# Reshaping a nanobody interface against a Gordonia protein

The target is a putative restriction endonuclease domain-containing protein from Gordonia.

Target sequence: MKVLPEFEVVLNADYRPTIRVPDLVVCRRNAGGRSLVARDVLLAVEIVSPSSRRVDHVTKREEYAAAGIQDYWIVDLDREVRLTALTLTKDGYDEVAATGEFFSDKPFPMRLDLHSLTT

Starting nanobody, numbered sequentially rather than by an antibody scheme: QVQLQESGGGLVQAGGSLRLSCTASGRTSSSMILGWFRQAPGKDREFVAAIVGRRATIDNAGSVKGRFTISRDNAKNTVYLQMNSLKPEDTAVYYCAALVLTVGGEVDLKKYWGQGTQVTVSS

Here is the predicted structure of the unmutated complex.
């Protein structure tokens, strides 16, 4: 896996394609070229501030879910670093509980100590 | 395993300017997110600004209202905070912060803090 900052992701291939630039993208090492397509994205990460939190969060959540991006993290920069981890289901994104230590092995191994992020 | 060193704080009159610097060392990454938080006496720490990659910037528009500009020199692993039109309410300890997303055997997100630099804005 590799991490790409500020890298274009084509969310669909329609007449007017939706292109987004997540703050960070995790993809397979051999994925790339000039841009990624949504299926190459293992994890999208967006950094939000107090002033932009609502608009960016809602719009991108819907767009990433529609594009089939499996995992989506929202990193909130306020008094402390807070993480919301979203995992795509048949019914859209489910928020994974974000307290204490988070661990998942699907679609790939993830481990977060959320307490250390808040201190 | 990232160390952050701030510099550039000090005393300045209201309406003046300061430029803070923060140099990252250790196991750094080009995808590292760098930013600034501040904490005034008796108040909670608050977000000031962050930069992702080379150019994507985020700020706390409610508190700084376009007076502060964050920038980055990747060759020096250094982030800058240019603070203009300073007000007494900008008086605080300013902390450099780094977020590092790692993708070794597992995906992990780590946070690092600098020791802080004092900025004092007099009337």
């Amino acid at each position: 896996m590799k991490v790409l900052p500020e890298f274009e992701v084509v969310l669909n291939a329609d007449y007017r394609p939706t292109i987004r630039v997540p703050d960070l993208v995790v993809c397979r090492r051999n994925a790339g070229g000039r841009s990624l397509v949504a299926r190459d994205v293992l994890l999208a990460v967006e950094i939000v501030s107090p002033s932009s939190r609502r608009v960016d969060h809602v719009t991108k959540r819907e767009e990433y879910a529609a594009a089939g991006i499996q995992d989506y993290w929202i990193v909130d920069l306020d008094r402390e670093v807070r993480l919301t981890a979203l995992t795509l289901t048949k019914d859209g994104y489910d928020e994974v509980a974000a307290t204490g230590e988070f661990f998942s092995d699907k679609p790939f191994p993830m481990r977060l100590d959320l307490h250390s992020l808040t201190t | 395993q990232v160390q952050l060193q701030e510099s550039g704080g000090g005393l300045v009159q209201a309406g003046g300017s300061l430029r803070l610097s923060c140099t990252a060392s250790g196991r750094t990454s080009s995808s590292m997110i760098l930013g600034w938080f501040r904490q005034a006496p008796g108040k909670d720490r608050e977000f000031v600004a962050a930069i992702v990659g080379r150019r994507a910037t985020i700020d706390n528009a409610g508190s700084v209202k376009g007076r502060f500009t964050i920038s980055r020199d990747n060759a020096k692993n250094t982030v800058y905070l240019q603070m203009n039109s300073l007000k007494p309410e900008d008086t605080a300890v300013y902390y450099c912060a780094a977020l590092v997303l790692t993708v070794g055997g597992e995906v992990d997100l780590k946070k690092y803090w600098g020791q802080g630099t004092q900025v004092t804005v007099s009337s």

All structures and mutational effects described here come from computational prediction, and none has been measured.

## Trial 1: V107I

Binder V107, in CDR3, rests against target M1, W73 and F108 and pairs its backbone with target P109 and R111. With isoleucine, predicted affinity is essentially unchanged, so the starting design remains the incumbent. The larger side chain also reaches target V26, L43 and M110, so this hydrophobic patch seems to have room, but the added contacts bring no evident benefit.

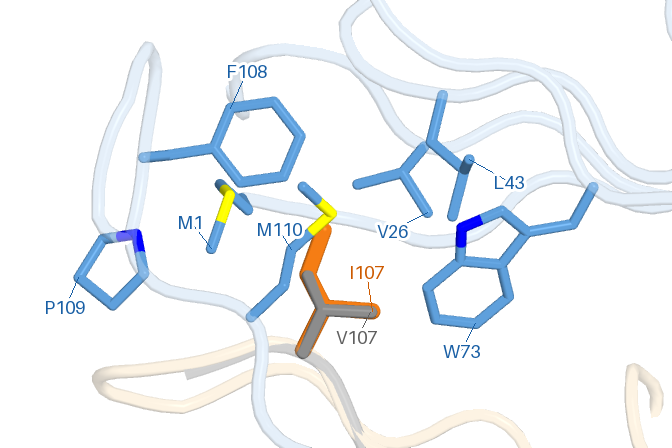
V107I, with the old side chain in gray, the new in orange and target residues including V26, L43 and W73 in blue. Each close-up shows one of several predicted models, with close polar atoms joined by dashes; the text goes by what most predictions agree on, which may be fewer bonds.

## Trial 2: D59K+L99R+E106D+L109F

Binder D59, in CDR2, grazes target S49 and S51. In CDR3, L99 contacts target V81, E106 meets target P109 and R111, and L109 lies against target L117. The result is a large predicted loss, with no reliable placement of the nanobody. Putting arginine against a nonpolar surface is a plausible cause, though the mutations cannot be separated.

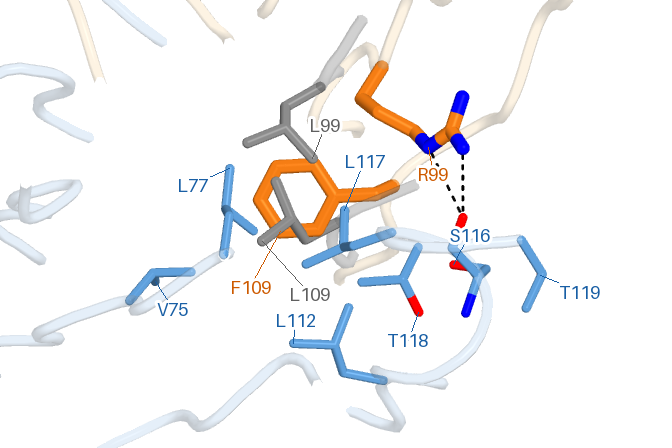
L109F and L99R near target V75, L77, L112 and L117.

## Trial 3: G53H+V107I+K111L

V107I returns to its hydrophobic patch with two partners. Binder G53, in CDR2, only brushes target P5 and E6, while K111, in CDR3, touches target V81 and L117 and hydrogen bonds to the target backbone at S116 and L117. The combination is computed to be favorable and becomes the incumbent.

Binder H53 now sits against target P5 and E6, I107 against target V26, L43 and W73, and L111 against target V81. Binder L99 and L109 shift to target V75 and W73, respectively, and framework F47 loses its backbone bond to target D78. Since V107I alone is neutral, the gain probably involves filling space at 53, removing charge at 111, or both.

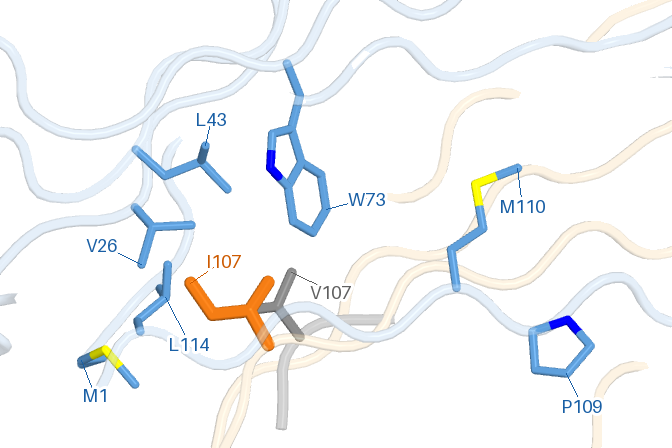
V107I among target V26, L43, W73 and M110.

## Trial 4: R54L+R55N+L111Y+Y112R

Binder R54 and R55 skim target E6, L111 leans on target V81, and binder Y112 has no persistent partner. Predicted affinity is much lower, and the complex is no longer well defined. Tyrosine may fit poorly where leucine sat, but there are no dependable contacts to test that idea.

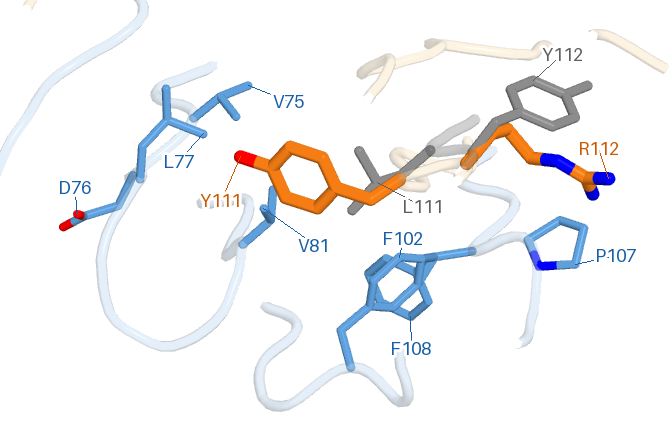
L111Y and Y112R superimposed on the incumbent's pose, near target V75, L77 and V81.

## Trial 5: K110R

Binder K110, in CDR3, makes no lasting contact with the target. The swap is computed to be neutral and is not kept. The arginine lies near the similarly charged target R111, and framework D44 stops packing against target R79, apparently at little cost.

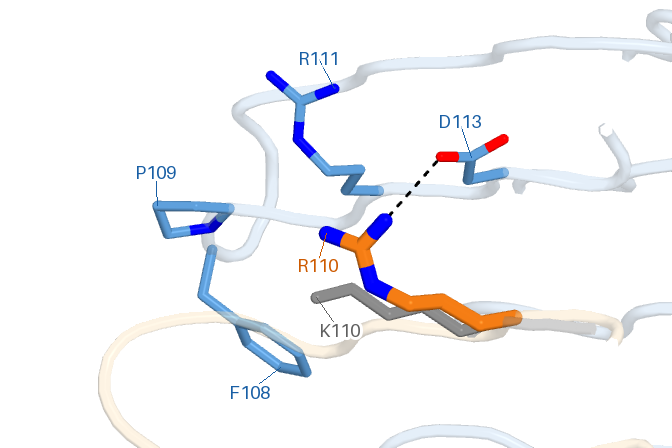
K110R beside target R111 and D113.

## Trial 6: R54T

Binder R54 has only a glancing contact with target E6. Threonine leaves predicted affinity about where it was, and the incumbent stands. T54 is just as peripheral, although binder N60 picks up a hydrogen bond to target S51. The arginine's charge seems to contribute little, despite the nearby glutamate.

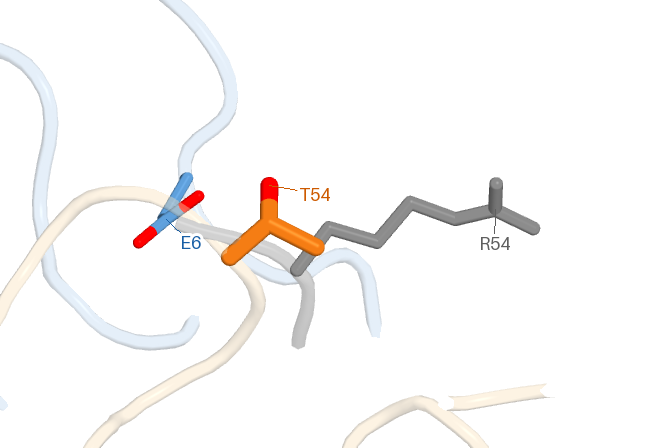
R54T next to target E6.

## Trial 7: D108E+L109D+L111F

Within CDR3, D108 brushes target R111, L109 rests on target W73 and L111 on target V81. This set is computed to be strongly unfavorable, leaving the binding mode unresolved. L109D is the natural suspect, because stripping water from a carboxylate beside tryptophan is costly, but the bulkier F111 could also matter.

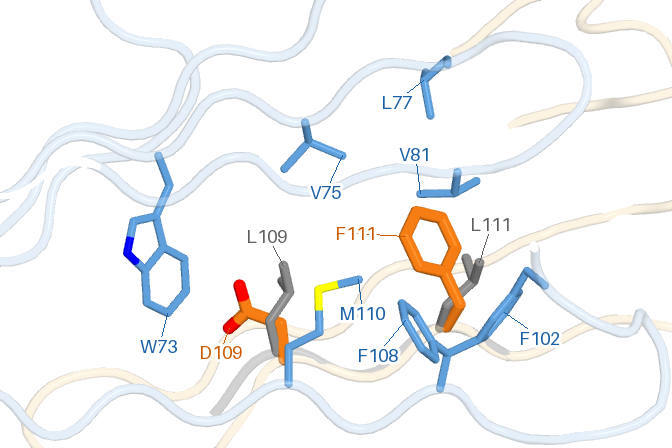
L109D and L111F overlaid on the incumbent's pose, with target W73, V75 and V81.

## Trial 8: L99G+G104E+L109V

Binder L99 and L109 cover target V75 and W73, respectively, and G104 just reaches target M1. A large predicted loss follows, with no trustworthy docked structure. Shortening both leucines probably removes useful hydrophobic packing, and moving a glycine may also change the shapes CDR3 can adopt.

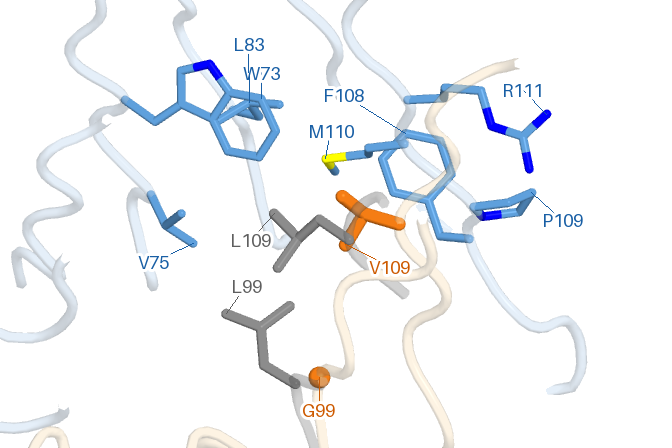
L109V and L99G placed on the incumbent's pose, near target W73, V75 and F108.

## Trial 9: L99V+V103W+D108Q

Binder V103 nestles among target M1, K2, V3 and V26, while L99 contacts target V75 and D108 grazes target R111. Predicted affinity is lower for this variant. W103 retains only target M1, V99 has no stable contact, and Q108 stays marginal. The likely trouble is size: tryptophan looks too big for the niche at 103, and valine too short at 99.

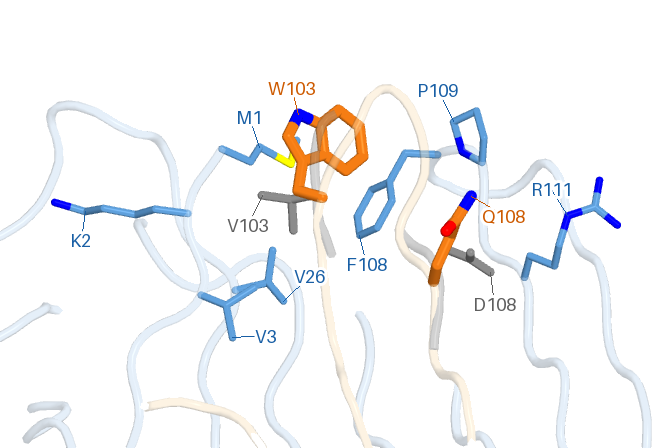
V103W and D108Q with target M1, V3, V26 and R111.

## Trial 10: R54T+T57I+D108T+K110R

These binder residues are all loosely engaged: R54 skims target E6, D108 skims target R111, and T57 and K110 have no regular partners. Together the mutations give a predicted gain, and all four enter the incumbent.

CDR2 rearranges its contacts. I57 lies against target I47 and S49, H53 and T54 hydrogen bond to target E6, and R55 forms a salt bridge with target D23 and a hydrogen bond to the backbone of target I47. In exchange, binder A56 releases target E6 and I58 releases target I47. Binder T108 and R110 have no steady contacts. R54T and K110R are each neutral alone, which points toward T57I or a cooperative effect, without excluding D108T.

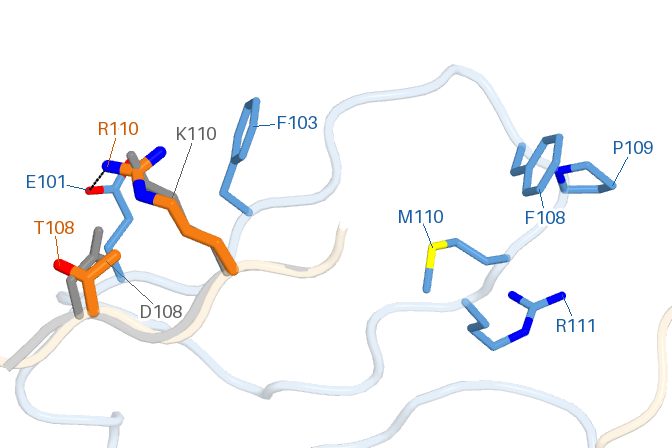
K110R and D108T near target F108, P109 and R111.

## Trial 11: V52T

Binder V52, in CDR2, sits against target E6 and D23. Replacing one methyl with a hydroxyl is computed to be unfavorable. T52 gains a hydrogen bond to target E6, but binder H53 and R55 lose their backbone hydrogen bonds to that residue, and H53 loses its packing there too. The hydroxyl appears to compete with an existing network, so a new hydrogen bond can cost more than it returns.

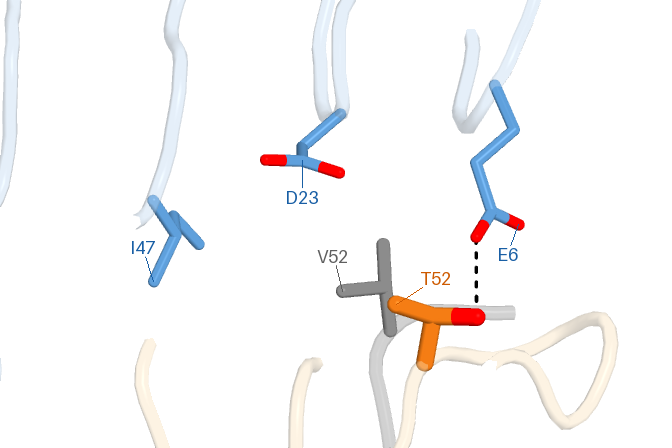
V52T with target E6, D23 and I47.

## Trial 12: H53N+R55E+I57W+V103W

In CDR2, H53 engages target P5 and E6, R55 bonds to target E6, D23 and I47, and I57 touches target I47 and S49. Binder V103 occupies its niche at the target's N-terminus. Here predicted affinity is far lower.

E55 puts negative charge beside target E6 and D23, replacing a salt bridge with probable repulsion. N53 still contacts target P5 and E6, W57 meets target D23 and I47, and W103 touches target M1 and L42, again abandoning V3 and V26. Charge reversal and excess bulk may both contribute.

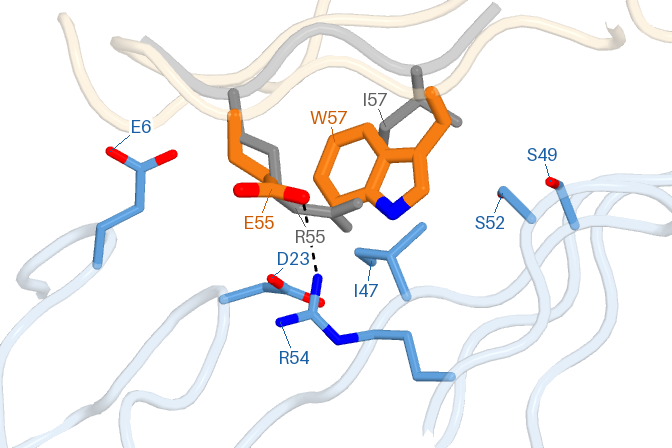
R55E and I57W near target E6, D23, I47 and S49.

## Trial 13: S30W+L99N+E106R

Binder S30, in CDR1, grazes target P5. In this incumbent, L99 only lightly touches target I47 and V75, and binder E106 has no consistent contact. The predicted loss is large, and the nanobody finds no convincing orientation. Such sparse starting contacts do not explain it, although a polar residue at 99 may suit its nonpolar surroundings poorly.

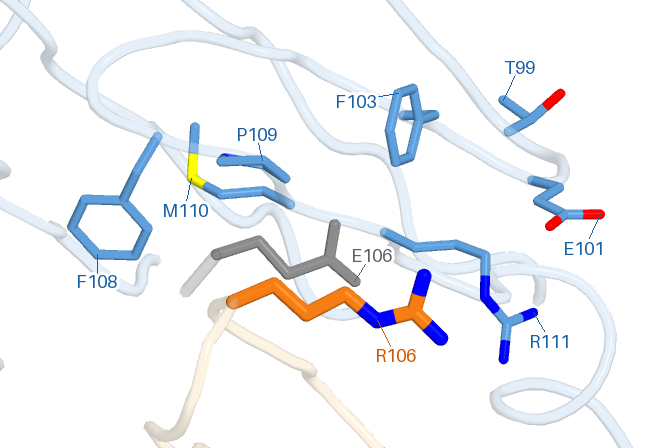
E106R near target F108, P109 and R111.

## Trial 14: S31V+I33Q+V52R+H53R

In CDR1, S31 contacts target V3 and P5, and I33 contacts target L24 and I47. In CDR2, V52 and H53 together cover target P5, E6 and D23. The variant is computed to be highly unfavorable.

The nanobody shifts. R52 makes a salt bridge and Q33 a hydrogen bond to target D23, but binder R55 loses its own bridge there, and T54 and R55 lose backbone bonds to target E6. Binder V31 and R53 largely disengage. Extra positive charge near the acidic patch seems a poor substitute for the existing fit.

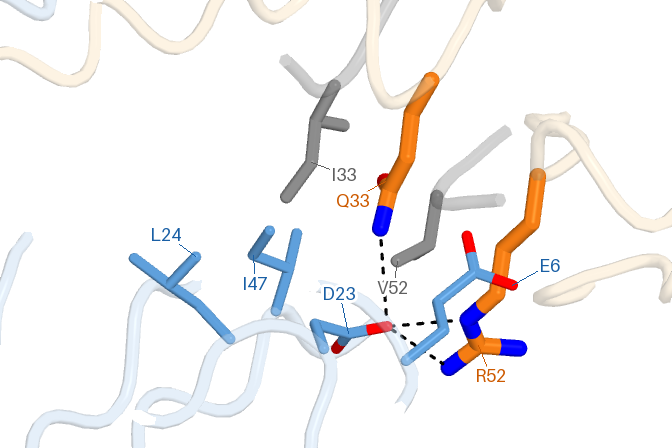
V52R and I33Q with target E6, D23, L24 and I47.

## Trial 15: R55Y+T108A+L111K+Y112K

Binder R55 links target E6, D23 and I47, and L111 rests on target V81, while binder T108 and Y112 lack stable contacts. Predicted affinity is sharply lower, and no credible complex emerges. Removing the salt bridge while returning charge to position 111 may weaken separate parts of the interface at once.

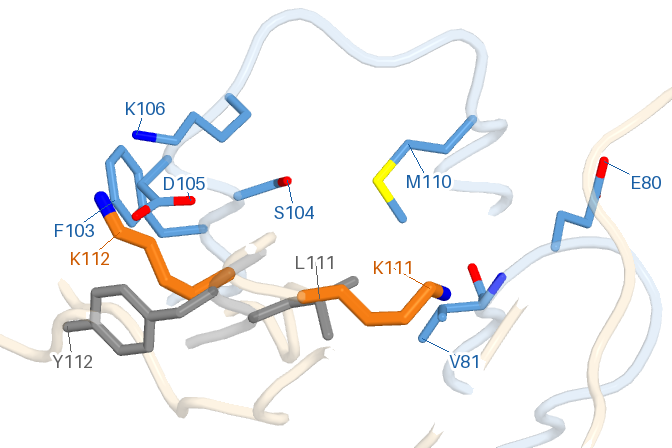
L111K and Y112K mapped onto the incumbent's pose, near target E80, V81 and F103.

## Trial 16: G105P

Binder G105, in CDR3, has no sustained contact with the target. Proline yields a predicted gain and is carried forward. It merely brushes target P109, while framework R45 gains contact with target S116 and binder V103 loses target K2. These small changes do not clearly account for the result. Proline may instead restrict the loop to a shape suited to binding.

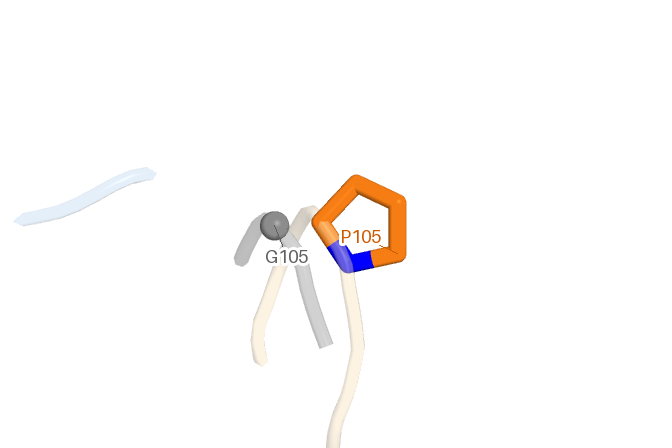
G105P, with no target residue close enough to be drawn.

## The final design and what the target asks for

The best design carries G53H+R54T+T57I+G105P+V107I+D108T+K110R+K111L. Its interface is modelled with confidence, and its predicted affinity is far higher than that of the starting nanobody.

Final sequence: QVQLQESGGGLVQAGGSLRLSCTASGRTSSSMILGWFRQAPGKDREFVAAIVHTRAIIDNAGSVKGRFTISRDNAKNTVYLQMNSLKPEDTAVYYCAALVLTVGPEITLRLYWGQGTQVTVSS

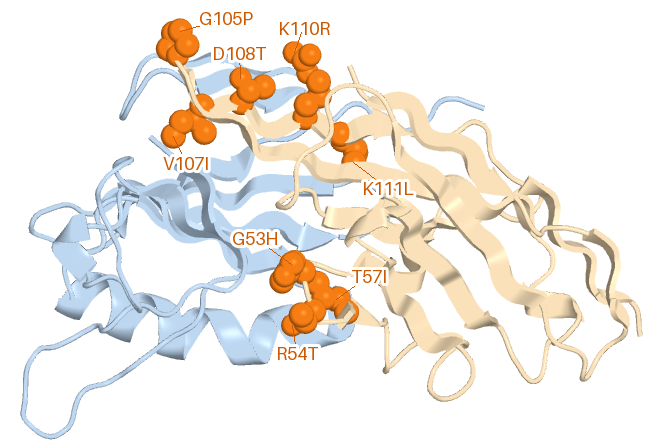
The final complex, with the target in pale blue, the binder in pale orange and side chains that differ from the start as orange spheres.

The predictions favor a CDR3 that lays medium-sized aliphatic side chains across the target's hydrophobic strands: L99 on target V75, L101 on target V3 and L24, V103 on target M1, V3 and V26, isoleucine or valine at 107 and L109 around target W73, and L111 on target V81. In the final model, binder 107, 109 and 111 also pair their backbones along target P109, R111 and D113. Binder E106 and R110 form salt bridges with target R111 and D113, respectively, and proline is favored at 105.

In CDR2, the favored arrangement has nonpolar V52, residues 53 to 55 hydrogen bonding to target E6, and R55 paired with target D23. Binder I57 and CDR1's I33 cover target I47. The framework contributes too, with D44 bridging to target R79 and F47 against target L77, though neither is varied.

The predictions argue against shortening or polarizing binder L99 and L109, placing tryptophan at 103, adding a hydroxyl at 52, or replacing R55. Only the warning at 52 rests on an isolated mutation, and the others are inferred from combinations.